A nanobody against a clostridial GGDEF domain

The surface covered by the binder lay on a GGDEF domain-containing protein from Clostridium. It comprised a patch of strands rich in nonpolar side chains, an adjoining loop of tryptophan and glycines, and parts of the neighbouring helices. The binder was a nanobody (VHH) of 114 residues, and both chains are numbered sequentially rather than by an antibody scheme.

The target sequence was: MHFLCDIDDFKNVNDKYGHECGDMILEKIANIIQKLVEGIGYAARWGGEEILILSENKYIDAYVLGEQIRKKIEDAAFSYEGEVISITITIGIGEVKDFLTREAILIADKNLYIGKRNGKNIVIK

The starting binder was: QVQLVESGGGLVQAGGSLRLSCAASGSLSNSVGMGWYRQAPGKQRELVAAIRLLDRLYYADSVKGRFTLSRDNAKNTVYLQMNSLKPEDTAVYYCNVIIHRFYWGQGTQVTVSS

This is the structural model for those sequences.
Amino acid sequence: MHFLCDIDDFKNVNDKYGHECGDMILEKIANIIQKLVEGIGYAARWGGEEILILSENKYIDAYVLGEQIRKKIEDAAFSYEGEVISITITIGIGEVKDFLTREAILIADKNLYIGKRNGKNIVIK
Amino acid sequence: QVQLVESGGGLVQAGGSLRLSCAASGSLSNSVGMGWYRQAPGKQRELVAAIRLLDRLYYADSVKGRFTLSRDNAKNTVYLQMNSLKPEDTAVYYCNVIIHRFYWGQGTQVTVSS
């Protein structure tokens, strides 16, 4: 299962609080995700505001894991210079029957786009 | 499966240049991304530059305009040209390739002296 995550309205965070704040938020989100997938998958930053998650685990439903990640970040308290910042993410899931990782990532990217158009802060499978 | 060998690190004075190379032992035809991460002592590993799916390029703000990522498909090799190096660029640099999982090189040390 493959997940492509994008931080909602991240440009607004950078514009309001500066890029140092945005970098702190990215780092914290990446750490939250890494802990959630520890032992069942791998996560790494892939772009300016994107995180790629790869999991070969077959015992957890991909949508269930995606919702756990989304909810954990929604409930997390992010603070910068005394202000609490609310952050959400949108997640696209890609699953294929074989080892075509490229195809799975393209499906995840398409689903991420759908989630962004459907209000953000959502998991699309 | 895929082994990654970094080279080109070393000691250089501030303002100098280095070119890192990452040679892959297997085919990269199914890769969804290739790039370079770095980790300074006591810090987390950070993404420096990447070639993403559909050949889209990413550079960290701290290296934009100074670093250039390129690839040679015939040689299965990824390069990072590092110009105008600063002491803050001192780190172990890791090549990364993503296929069905994350593949990492062993790292190459870059040390920039003032």

All structures and outcomes described here came from computational prediction, not measurement, and real binding may differ.

In the starting model, V32 of CDR1 and L53 of CDR2 lay against the target helix bearing R102 and I105. Binder L47, R52 and Y58 met the target's W46–G48 loop, and F102 of CDR3 rested on the strands. Each step made one or more replacements in the parent sequence, the best design up to that point.

Given I51Y/I99M/H100N, the binder was predicted to bind better. In CDR3, H100 had only grazed the target, whereas N100 formed a hydrogen bond to target E56, as suits an amide beside a carboxylate. M99 remained peripheral, and position 51 in CDR2 made no steady contact before or after. The new bond was a plausible source of the gain, although no replacement was tested alone. All three entered the parent sequence.

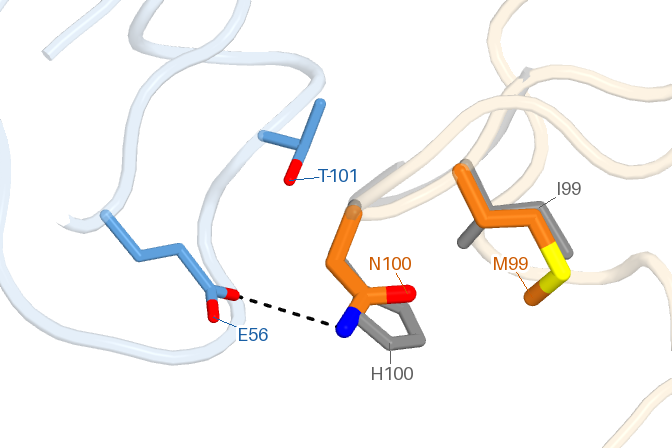
H100N and I99M near target E56 and T101, with old side chains gray, new ones orange and target residues blue. Here and below, any dashes link polar atoms that lie close in one sampled model; only those that persist from model to model count as bonds in the text.

For R52Y/N100Q, the computed verdict was a greatly impaired binder. Binder R52 had lain against target W46 and hydrogen-bonded to its backbone; the tyrosine still touched W46 but bonded to the backbone of G47. Q100, a methylene longer than asparagine, lost the bond to target E56. Either change could have been responsible, and neither was kept.

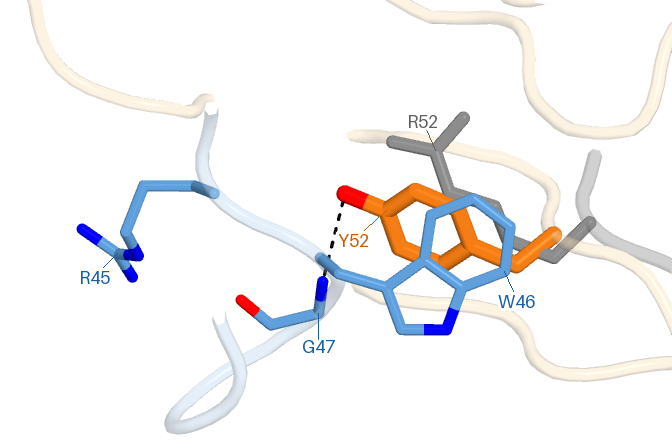
R52Y beside target R45, W46 and G47.

The binder was next modified through L54M/I98A, and its predicted affinity rose. In CDR2, the flexible M54 settled against target R102, which leucine had only brushed. In CDR3, A98 kept contact with target W46 but no longer reached L52. Elsewhere, binder R52 gained a salt bridge to target E50, and binder Q44 a hydrogen bond to target E27. The smaller residue at 98 may have let the binder seat differently, but the two effects were not separated. This variant became the parent sequence.

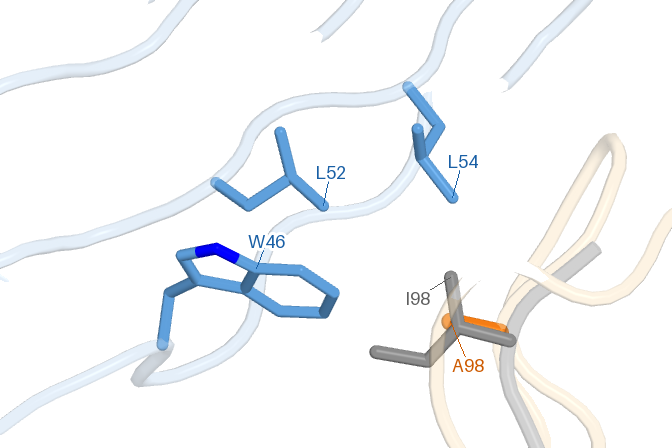
I98A with target W46, L52 and L54.

With V32A/F102Y, the modelled hold on the target loosened greatly, and no reliable binding arrangement emerged. Binder V32 had contacted target T101, R102 and I105, which alanine would reach less well. Binder F102 had nestled among target Y42, A43, A44, L52 and L54, a largely nonpolar site where a hydroxyl might find neither room nor a partner. The pair was discarded without the blame being assigned.

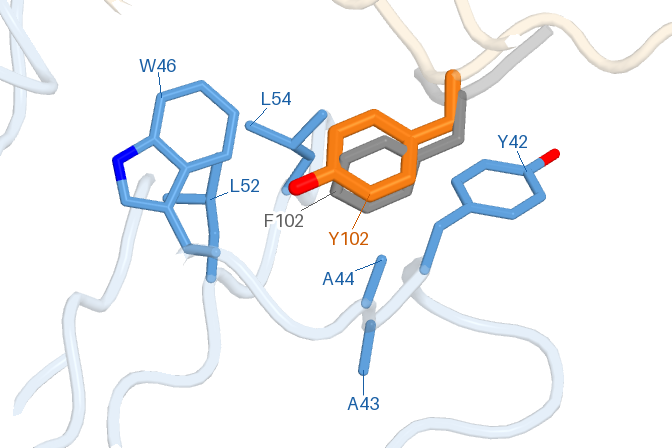
F102Y, laid onto the parent's pose, among target Y42, A43, A44, W46, L52 and L54.

If given R52S/L53V/F102Y, the binder was expected to bind far worse. The model could not place it with confidence. Serine would be too short and uncharged to replace the salt bridge from binder R52 to target E50, valine shortened the side chain facing target I105, and the hydroxyl again confronted the strands. Any of these might have contributed.

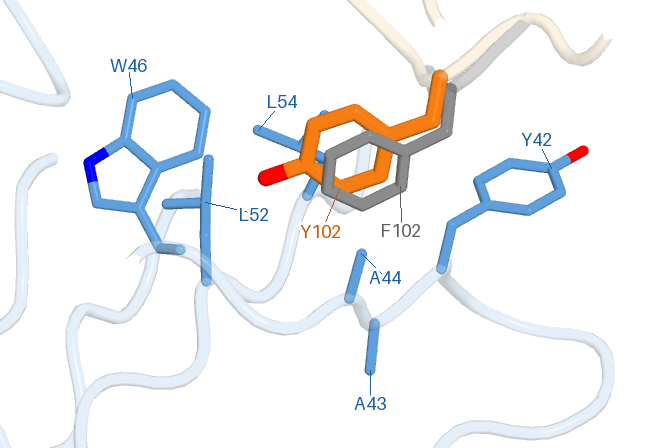
F102Y from the triple variant, laid onto the parent's pose, near target Y42, A44, L52 and L54.

The Y58I variant was judged by the model to be severely impaired. In CDR2, Y58 had lain on target G47 and hydrogen-bonded to the backbone of G48, whereas isoleucine merely skimmed W46. The bond from binder Q44 to target E27 also disappeared. Glycines leave the backbone exposed, and a flat ring probably covered it better than a branched side chain could.

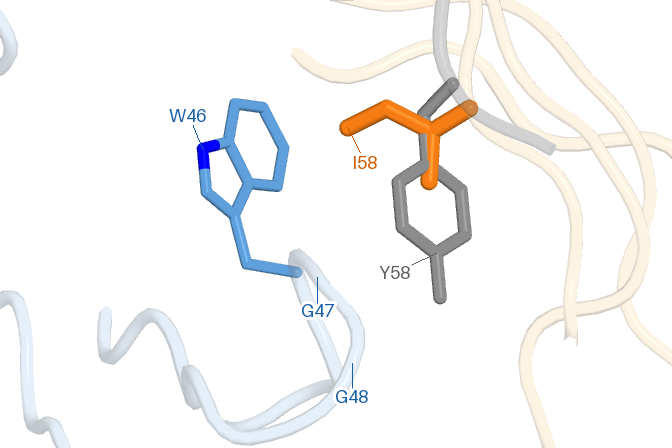
Y58I beside target W46, G47 and G48.

When Y58F was introduced, predicted affinity held about steady. Phenylalanine gave up the hydrogen bond but lay across both target G47 and G48. Together with the isoleucine result, this suggested that the ring mattered more than its hydroxyl. The parent sequence retained tyrosine.

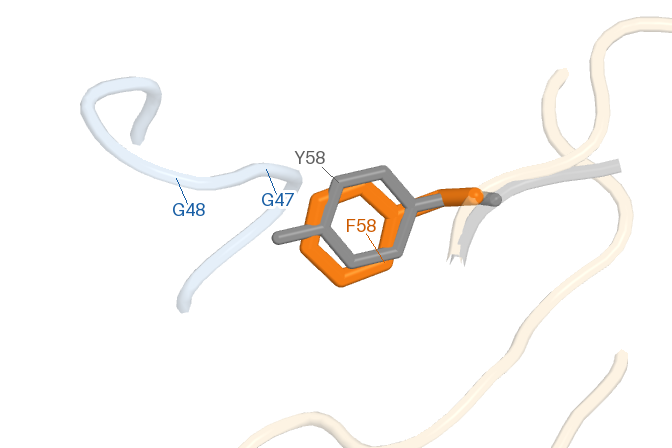
Y58F against target G47 and G48.

With F102V, the binder's computed hold weakened sharply. No dependable complex was obtained. This single replacement showed the model's reliance on binder F102: valine is also nonpolar, but was presumably too small to span the site from target Y42 to L52 and L54.

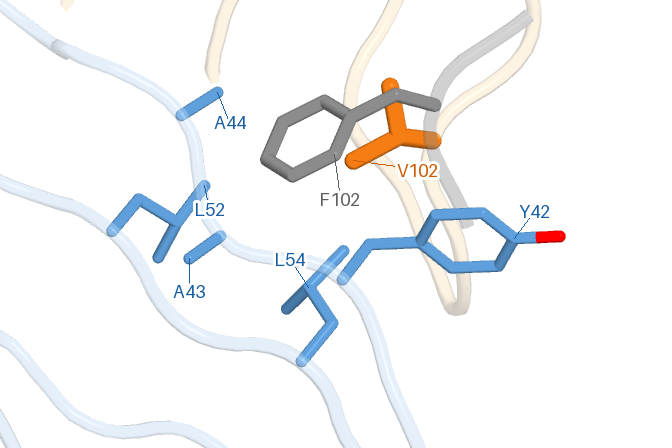
F102V with target Y42, A43, A44, L52 and L54.

On receiving Y58R/R101W/F102Y, the binder was predicted to bind much less well. Its position on the target was left uncertain. The replacements took the ring off the target's glycines, put a bulky indole where binder R101 had lain on target Y42, and added the hydroxyl at binder position 102. Their individual costs could not be distinguished.

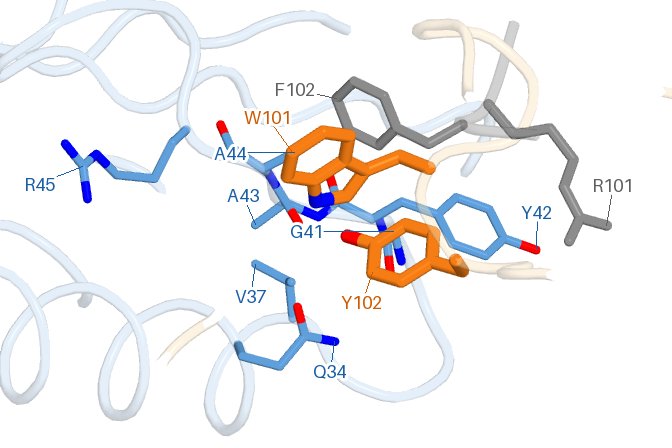
F102Y and R101W, laid onto the parent's pose, near target Q34, V37 and G41 through R45.

For R101N, the prediction was a heavily impaired binder. Asparagine still touched target Y42, as arginine had, so the contacts did not explain the loss. Arginine's length or positive charge may have suited this aromatic neighbour, but that remained conjecture.

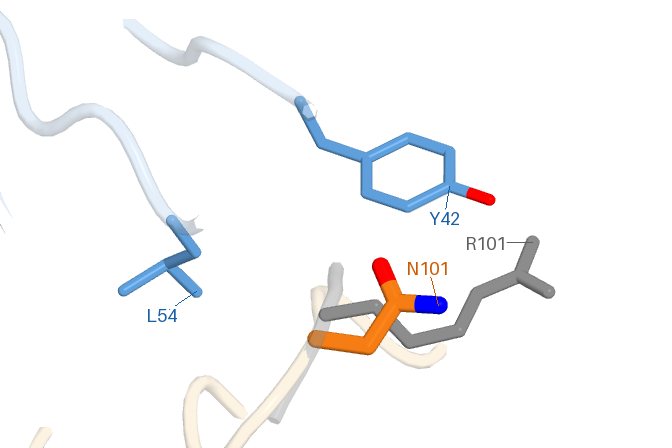
R101N near target Y42 and L54.

Modification through N100L/F102Y made the expected affinity fall steeply. Once more the model found no convincing placement. Leucine could not reproduce the hydrogen bond from binder N100 to target E56. Every variant containing F102Y had now failed to dock reliably, which cast suspicion on that replacement, although it was never tested alone.

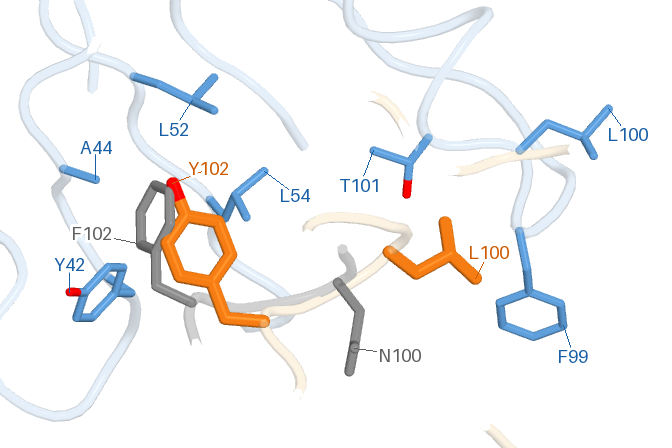
F102Y and N100L near target Y42, A44, L52, L54, F99, L100 and T101.

With R52A/R101H, the predicted grip slackened greatly, and the complex could not be modelled with assurance. Alanine could supply neither the salt bridge to target E50 nor the side-chain bond to the W46 backbone, while histidine offered target Y42 a shorter, mostly neutral partner. The loss of either arginine might have accounted for the result.

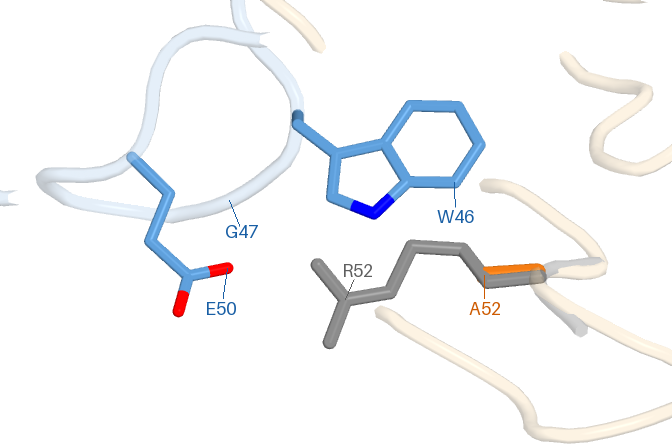
R52A, laid onto the parent's pose, beside target W46, G47 and E50.

Given L53T, the binder was expected to bind worse. Threonine still contacted target I105, and new contacts appeared between binder S29 and target R102 and between binder M54 and target L106. These did not compensate, perhaps because a small polar residue covered the nonpolar helix face less well than leucine.

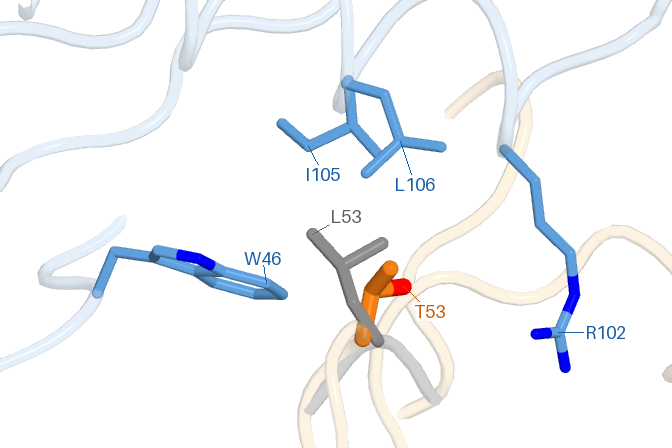
L53T with target W46, R102, I105 and L106.

The computed verdict on L53N/N100S was an impaired binder. Binder S100 preserved the hydrogen bond and close contact with target E56, whereas N53 made only glancing contact with the helix around target I105. Position 53 was therefore the likelier cause, in keeping with the threonine result.

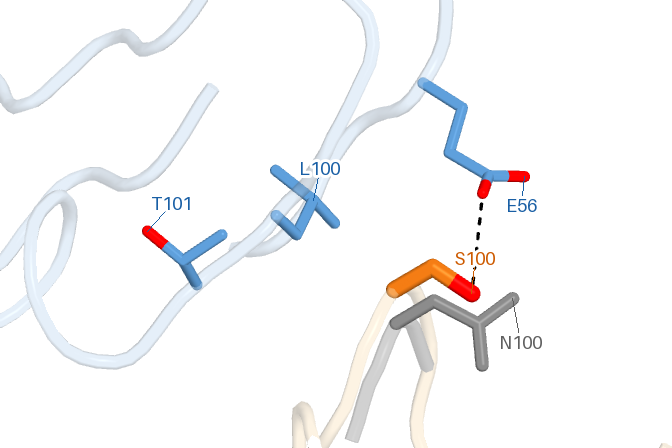
N100S near target E56, L100 and T101.

When the binder was altered by R52Y alone, its predicted affinity dropped sharply. No trustworthy arrangement was found. Arginine had combined contact with target W46, a bond to its backbone and a salt bridge to E50. Tyrosine could touch the loop, as it had in an earlier parent sequence, but could not supply the charge, which probably contributed to the loss.

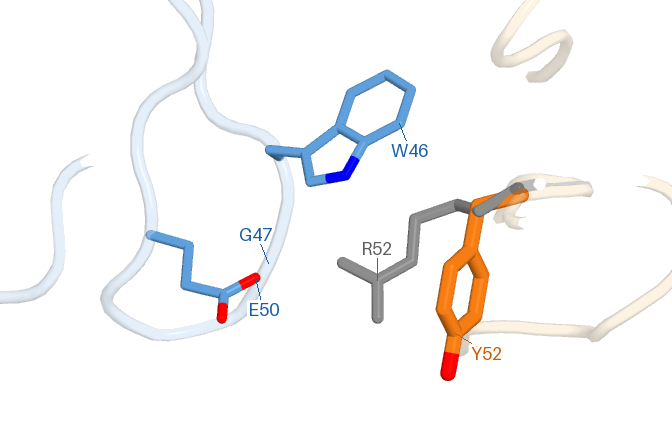
R52Y, laid onto the parent's pose, beside target W46, G47 and E50.

With S31I, the modelled hold tightened. Neither residue at this CDR1 position made steady contact with the target, so the effect appeared indirect. Binder R56 gained a salt bridge to target D109, and binder L47 regained contact with target G47. Isoleucine may have shifted the neighbouring loops, though the contacts did not reveal how. The replacement joined the parent sequence.

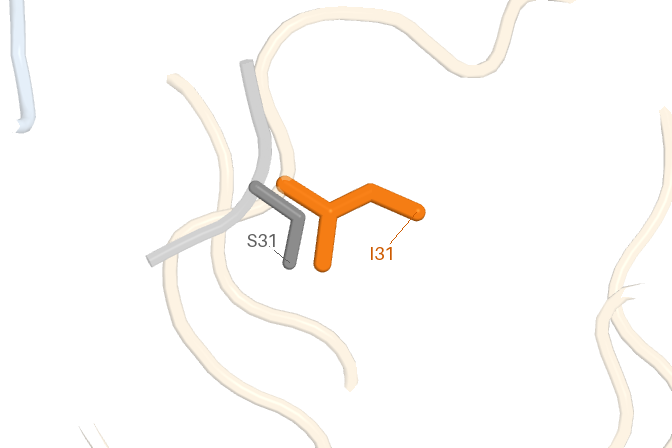
S31I, with no target residue close enough to be drawn.

If given N100T/R101S, the binder was predicted to bind less well. T100 stayed against target E56 but lost the hydrogen bond, S101 still touched target Y42, and binder L47 lost contact with target G47. The missing bond and the missing arginine were both plausible causes, and the parent sequence was left unchanged.

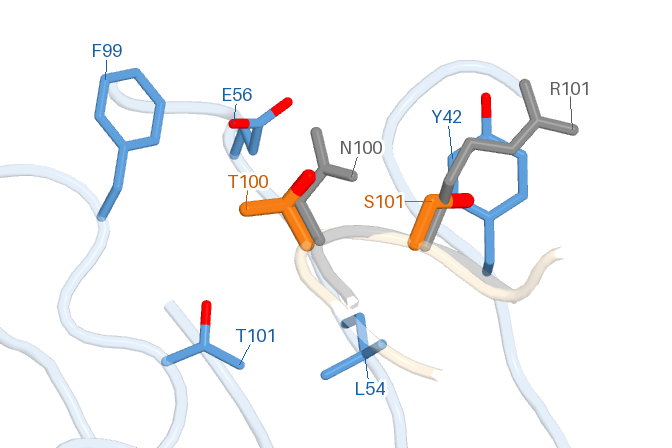
N100T and R101S near target Y42, L54, E56, F99 and T101.

The best design overall carried S31I/I51Y/L54M/I98A/I99M/H100N. It was predicted to bind far better than the starting binder, with a confidently modelled interface.

Its sequence was: QVQLVESGGGLVQAGGSLRLSCAASGSLSNIVGMGWYRQAPGKQRELVAAYRLMDRLYYADSVKGRFTLSRDNAKNTVYLQMNSLKPEDTAVYYCNVAMNRFYWGQGTQVTVSS

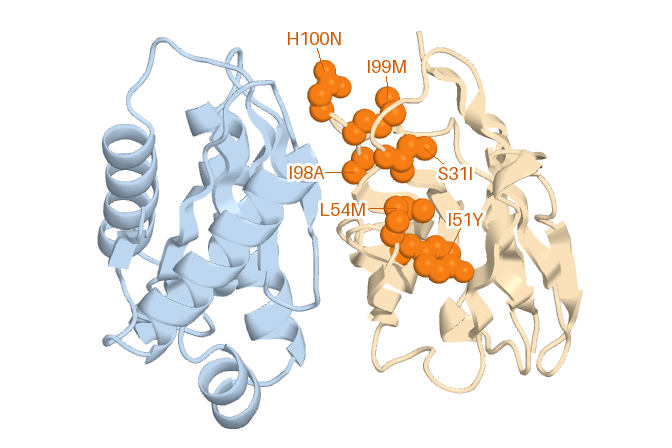
The final complex, with the target pale blue, the binder pale orange and side chains differing from the start shown as orange spheres.

Taken together, the predictions favored phenylalanine at binder position 102, on the nonpolar strand patch around target A44, L52 and L54. Valine was disfavored there, and probably tyrosine too. At the target's tryptophan and glycine loop they favored an aromatic ring at binder position 58, with or without a hydroxyl, and arginine at 52 to reach both W46 and E50. On the helix around target I105 they favored leucine over polar residues at binder position 53, with V32 alongside.

Around this core, the best model placed binder R101 on target Y42 and a short hydrogen-bond donor, N100, at target E56, and it paired binder D55 and R56 with target R102 and D109. The predictions argued against shrinking the nonpolar anchors or removing the arginines at 52 and 101. Gains came instead from sets of replacements at the margins of these anchors, and from one position that did not steadily touch the target at all.